The starting design was a nanobody directed at a TonB family protein from Erwinia aphidicola. Its structures, like all the gains and losses in binding described here, came from computation rather than experiment.

Target sequence: MLCFVILLIFSSSSIAQTNTITYPPRAERLRITGYVEMTYDIDKSGKVDSLIITDSYPHGVFEAAVKKSAKNWVFEPDNPRRVTKQRVFFK

Starting nanobody: QVQLQESGGGLVQSGGSLRLSCAASRNIISSFNFGWYRQAPGNQRELVASILSGGSTDYVDSVKGRFTISRDIAENTVYLQMNSLNPEDTAVYYCKGWILRLNDDEDYWGKGTQVTVSS

Residues are numbered sequentially along each chain, not by an antibody scheme. The nanobody met the target with two loops. In CDR2, Ser53 and Gly54 hydrogen-bonded to the backbone of target Thr54, part of a strand, while Leu52 lay against target Asp55, Ser56 and His59. That histidine, in a loop, also hydrogen-bonded with binder Ser50 and Ser56 and touched binder Asp58.

In CDR3, Ile99 rested on target Ile52, and Leu100 paired its backbone with target Ile53. Leu102 nestled between target Val48 and Leu51 and the helical residues Lys67, Ala70 and Lys71. Binder Arg101 and Asp105 held Lys67 through a backbone hydrogen bond and a salt bridge, respectively. This design served as the first lead.

## Variant 1: S53V and R101Y

Together, S53V and R101Y were predicted to diminish binding sharply. Binder Ser53 had hydrogen-bonded to the backbone of target Thr54, and Arg101 to target Lys67. The variant had no reliable pose, and this pairing could not show which substitution was responsible.

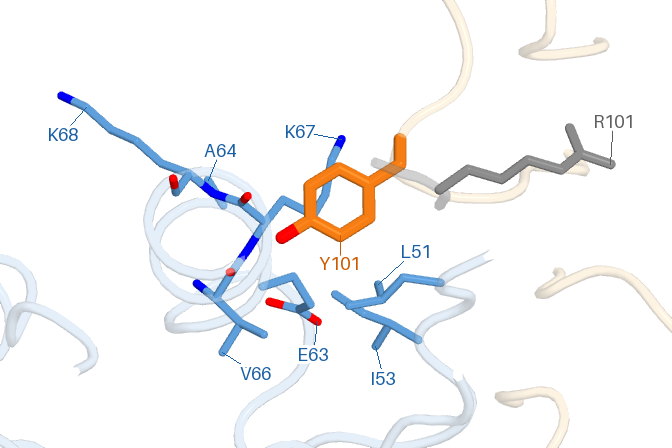
R101Y overlaid on the earlier pose near target Glu63 and Lys67, with the old side chain gray, the new one orange and target residues blue. Dashes in these pictures mark polar contacts in a single prediction; the text counts only contacts that most of the models share.

## Variant 2: S50A

S50A diminished predicted binding. Removing this CDR2 hydroxyl ended its hydrogen bond to target His59, and alanine made no lasting contact. Binder Ser56 and Asp58 also lost touch with His59, suggesting that the serine had helped organize its neighbors around the histidine.

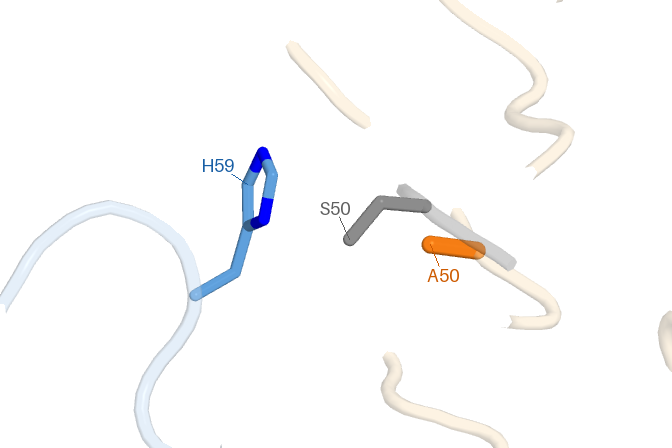
S50A beside target His59.

## Variant 3: L100E and L102Y

Predicted binding fell steeply with L100E and L102Y in CDR3, and no dependable pose emerged. Leu100 had packed against target Ile53 and Glu63, where a glutamate might be repelled. Tyrosine might also have crowded the space Leu102 occupied between strand and helix, but the effects could not be separated.

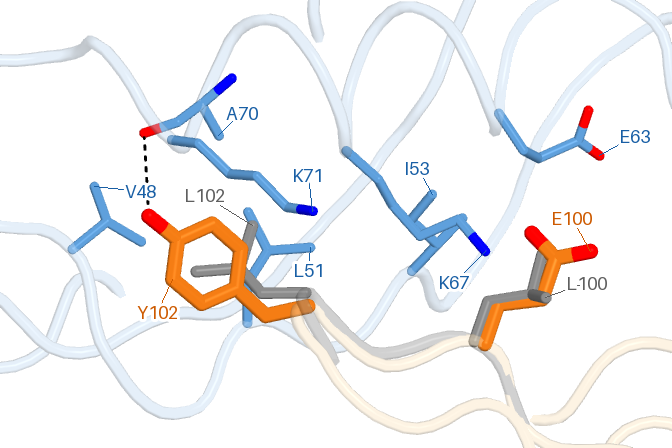
L100E and L102Y among target Leu51, Ile53, Glu63 and Lys67.

## Variant 4: L102V

L102V was predicted to diminish binding greatly, leaving no credible pose. Valine is hydrophobic too, but shorter and branched closer to the backbone. It probably could not fill the space among target Val48, Leu51 and Ala70, which suggested that shape mattered as well as nonpolar character.

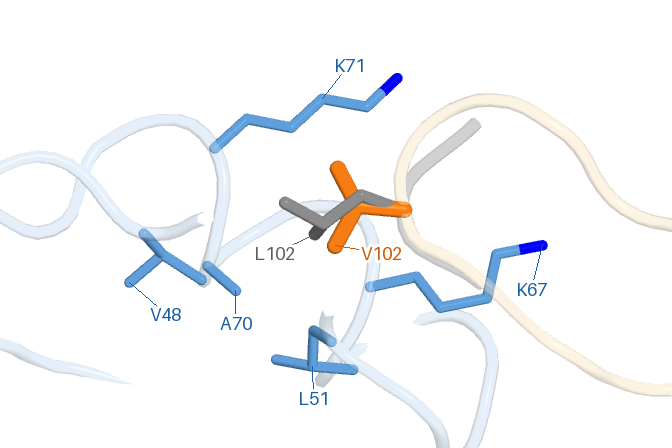
L102V facing target Val48, Leu51 and Ala70.

## Variant 5: R101Y

On its own, R101Y severely diminished predicted binding, so it could have accounted for the first variant's result without S53V. No trustworthy pose remained. Binder Arg101 had bonded to target Lys67 through its backbone, which tyrosine retains, so the contacts did not explain the loss.

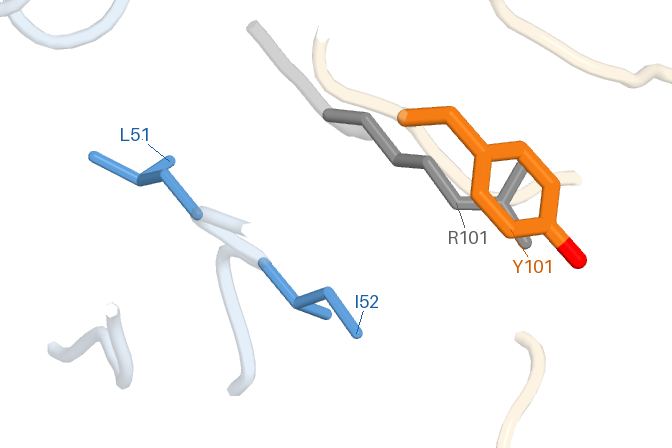
R101Y superimposed on the earlier pose, near target Leu51 and Ile52.

## Variant 6: S56A and D58M

The CDR2 pair S56A and D58M was predicted to diminish binding. Binder Ser56 had hydrogen-bonded to target Asp55 and His59, whereas alanine only grazed Asp55. Methionine scarcely reached His59, where Asp58 had packed, and binder Leu52 lost contact with target Ser56. The missing hydroxyl was a plausible cause, though neither substitution was isolated.

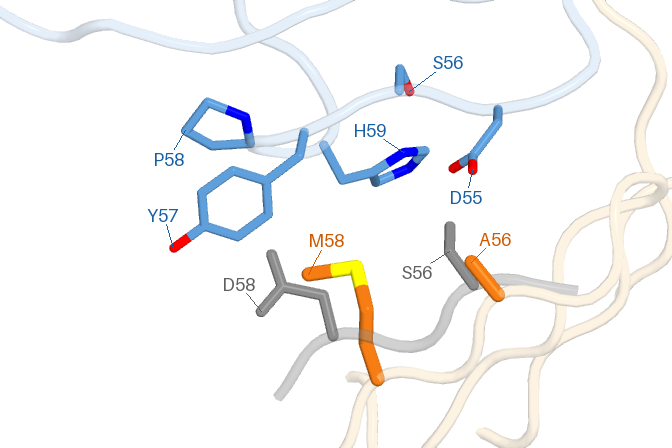
S56A and D58M alongside target Asp55, Tyr57 and His59.

## Variant 7: G54D

With G54D came a large drop in predicted binding and no convincing pose. Binder Gly54 had paired its backbone with target Thr54. Aspartate brought bulk and a negative charge near target Glu37 and Asp55, and either might have disturbed that close approach.

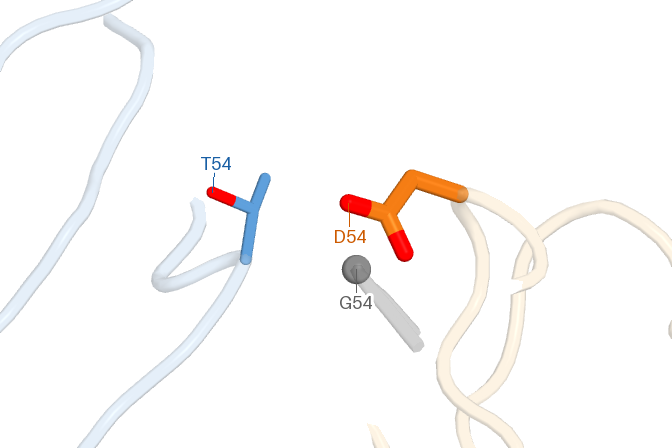
G54D next to target Thr54.

## Variant 8: S56Y

S56Y was expected to diminish binding drastically, and the complex could not be placed with confidence. Tyrosine keeps a hydroxyl but carries it at the far end of a ring, probably too far out to reproduce the binder serine's hydrogen bonds with target Asp55 and His59.

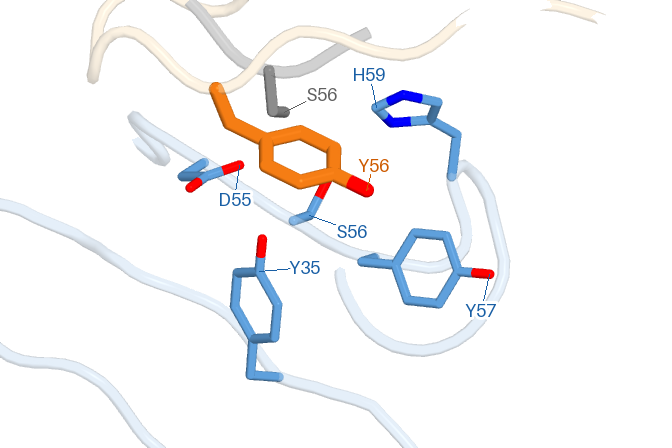
S56Y amid target Tyr35, Asp55, Tyr57 and His59.

## Variant 9: L102R

Predicted binding was heavily diminished by L102R, which yielded no reliable pose. Binder Leu102 had sat among nonpolar side chains and against target Lys67 and Lys71. Arginine would presumably have pushed a positive charge into a greasy recess already rimmed with positive charges.

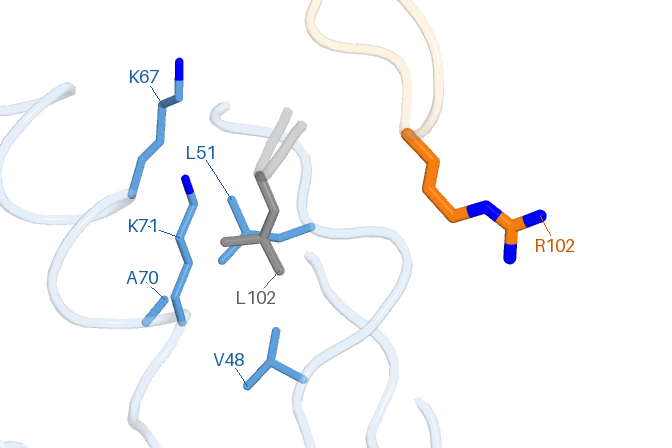
L102R laid onto the earlier pose among target Val48, Leu51, Lys67 and Lys71.

## Variant 10: L52K

L52K was predicted to boost binding, and this variant became the current lead. Like leucine, the CDR2 lysine packed on target Asp55, but it also hydrogen-bonded to the backbone of target Ser56. A long side chain with a positive tip plausibly suited this acidic, polar stretch.

The surroundings of target His59 changed too. It lost its contacts with binder residues 50, 52, 56 and 58 and gained one with Trp98 in CDR3. Its original hydrogen bonds therefore appeared dispensable in this arrangement.

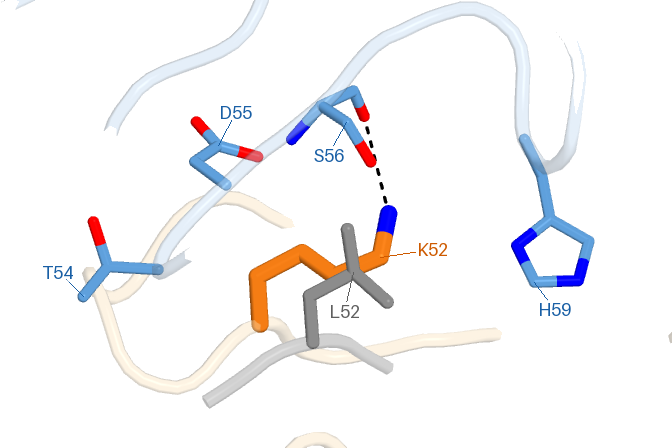
L52K with target Asp55, Ser56 and His59.

## Variant 11: S56R

Against the new lead, S56R diminished predicted binding sharply. Binder Ser56 had still been hydrogen-bonded to target Asp55. Arginine might seem a natural partner for an aspartate, yet no dependable pose formed, perhaps because it needed more room than the site offered.

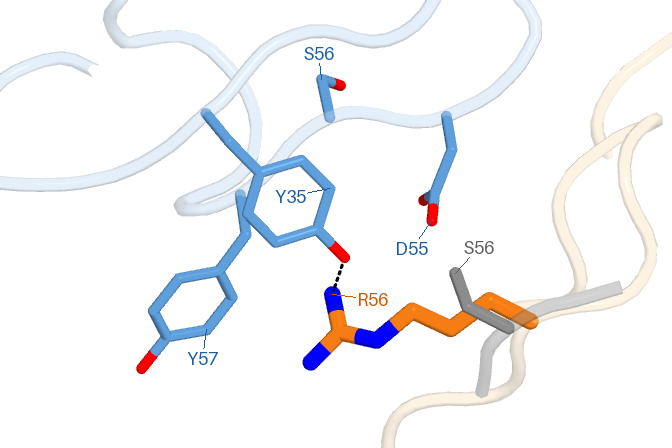
S56R near target Tyr35, Asp55 and Tyr57.

## Variant 12: L102P

L102P was predicted to diminish binding severely and gave no credible pose. In the current lead, Leu102 packed on target Leu51, Lys67 and Lys71 and also made a backbone hydrogen bond with Leu51. Proline lacks an amide hydrogen and restricts the backbone, so it likely compromised both pairing and packing.

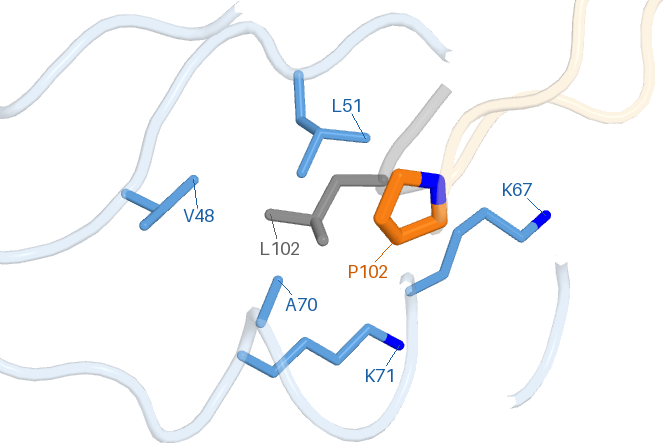
L102P overlaid on the earlier pose by target Leu51, Lys67 and Lys71.

## Variant 13: S56K

A steep fall in predicted binding followed S56K, again with an unresolved pose. Lysine thus joined tyrosine and arginine as a poor replacement for the binder serine facing target Asp55. The pattern pointed to limited space, which opposite charge could not make up for.

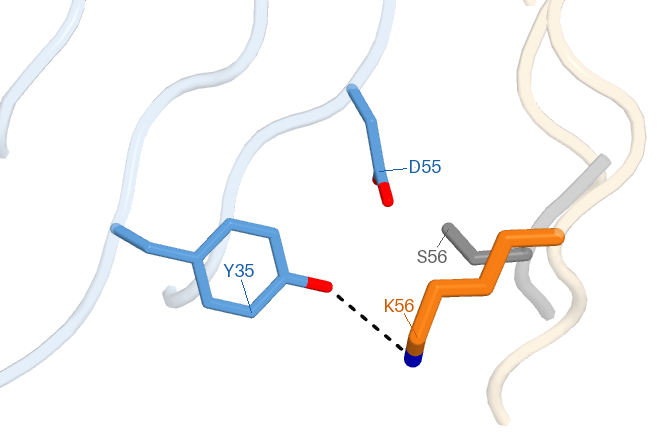
S56K beside target Tyr35 and Asp55.

## Variant 14: G54A and D58N

G54A and D58N together boosted predicted binding, and both were carried into the current lead. Binder Ala54 kept the backbone hydrogen bond with target Thr54 and added packing against it. Asn58 rested on target Tyr57, as Asp58 had in the previous lead. The extra methyl group or the removal of a negative charge could have helped, but neither was tested alone.

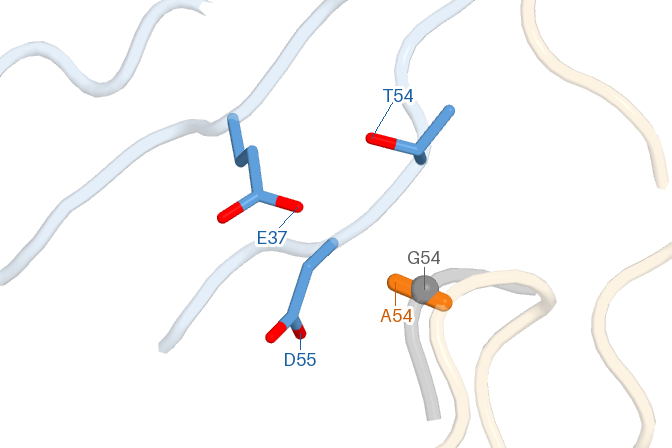
G54A near target Glu37, Thr54 and Asp55.

## Variant 15: L100W

L100W was predicted to diminish binding. The CDR3 tryptophan preserved leucine's backbone bond with target Ile53 and its packing on Ile53 and Glu63, and it also reached His59. The contacts did not explain the decline, though the large ring may have fitted awkwardly. Touching more of the target did not guarantee an improvement.

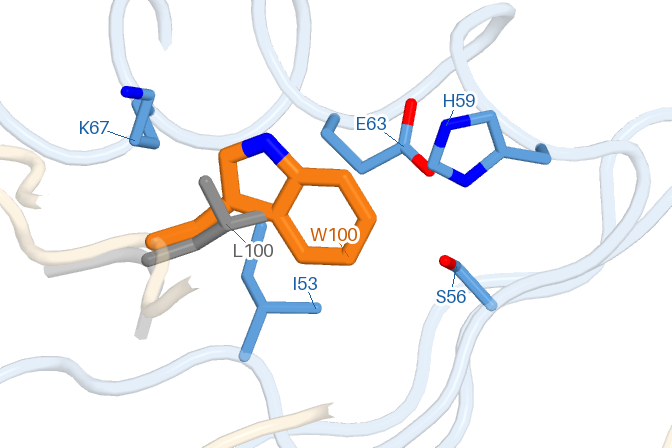
L100W among target Ile53, His59 and Glu63.

## Variant 16: K52R

K52R left predicted binding essentially unchanged, so the current lead kept its lysine. Arginine retained the packing on target Asp55 and the bond to the target Ser56 backbone, and added a salt bridge with Asp55. Such bridges can yield little when they must compete with water, and either basic residue seemed to serve.

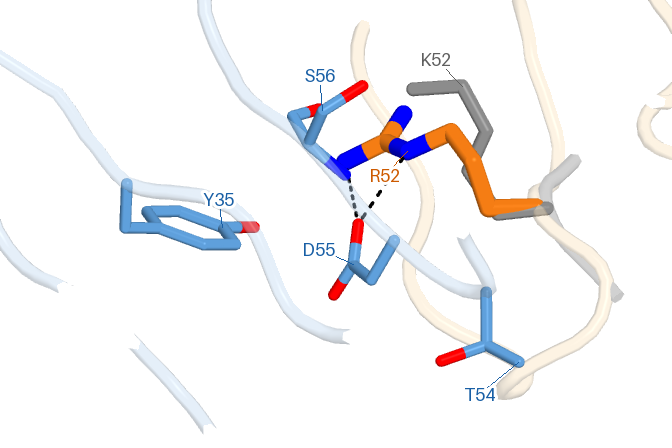
K52R facing target Asp55 and Ser56.

## Variant 17: R101I

Computed binding was greatly diminished by R101I, with no trustworthy pose. As with tyrosine, the backbone bond between binder Arg101 and target Lys67 offered no direct explanation. Arginine might have supported the shape of CDR3 or contributed a useful charge.

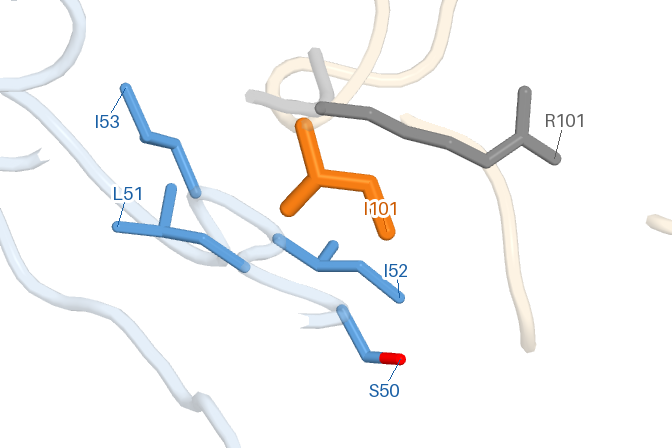
R101I superimposed on the earlier pose near target Leu51, Ile52 and Ile53.

## Variant 18: W98S and I99R

W98S combined with I99R was predicted to diminish binding drastically, and the pose became uncertain. Binder Trp98 had packed on target His59, and Ile99 on target Ile52. Serine removed a broad ring while arginine set a charge beside a hydrophobic residue, so either could have undermined the CDR3 packing.

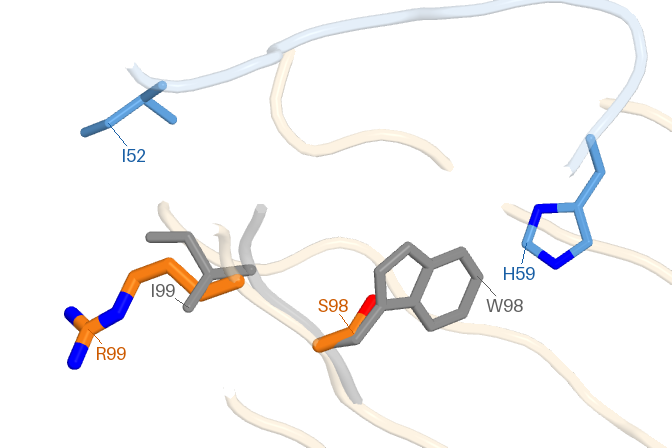
W98S and I99R with target Ile52 and His59.

## Variant 19: S53I

S53I boosted predicted binding and joined the current lead. Binder Ser53 had hydrogen-bonded to the backbone of target Thr54. Isoleucine bonded to that residue backbone to backbone and packed against it as well. The hydroxyl thus appeared unnecessary, and a branched side chain, common in strands, may have favored the pairing.

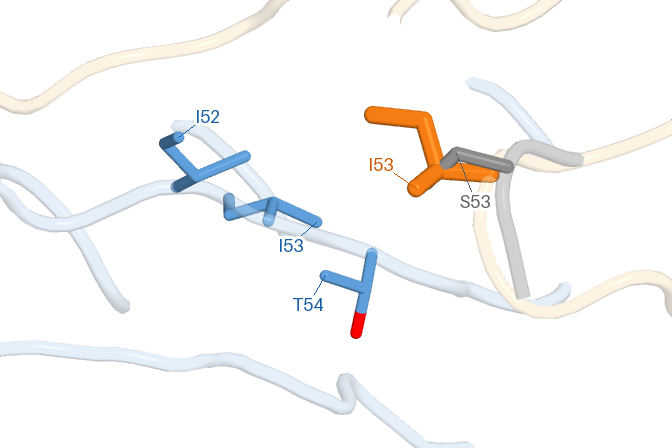
S53I alongside target Ile52, Ile53 and Thr54.

## The final design

The best design overall carried L52K, S53I, G54A and D58N, all in CDR2. It was predicted to bind far better than the starting nanobody, with a confidently modelled interface. Framework residues Tyr37 and Leu47 now joined Trp98 around target His59, the former through a hydrogen bond and the latter through packing.

Final nanobody: QVQLQESGGGLVQSGGSLRLSCAASRNIISSFNFGWYRQAPGNQRELVASIKIAGSTNYVDSVKGRFTISRDIAENTVYLQMNSLNPEDTAVYYCKGWILRLNDDEDYWGKGTQVTVSS

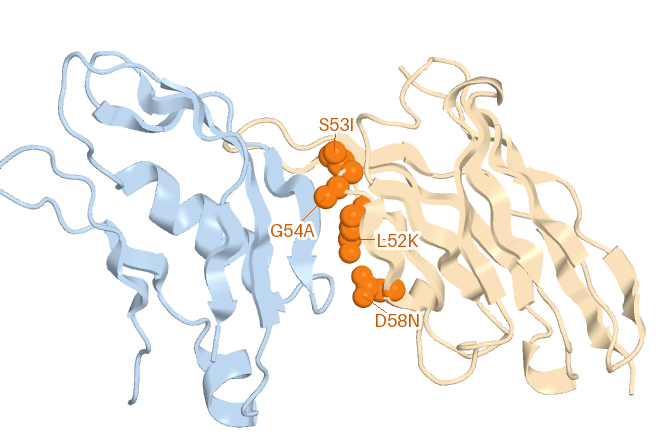
The final complex, with the target pale blue, the binder pale orange and side chains that differ from the start as orange spheres.

## What this target wants from a binder

The predictions favored backbone pairing with target Leu51, Ile53 and Thr54, reinforced by well-fitted side chains. In CDR3, that meant keeping leucine at 100 and especially at 102, between strand and helix. Arg101 was also preferred, for unclear reasons. Trp98 and Ile99 supplied packing and Asp105 a salt bridge to target Lys67, though none was varied alone.

In CDR2, the predictions favored lysine or arginine at 52 and a small, polar serine at 56, both facing target Asp55. They also favored isoleucine at 53 against target Thr54, and alanine at 54 together with asparagine at 58. Serine was preferred to alanine at 50 in the starting design.

The binder changes to avoid, by these predictions, were bulky residues at 56, aspartate at 54, tryptophan at 100, tyrosine or isoleucine at 101, and shorter, charged or backbone-restricting replacements for Leu102.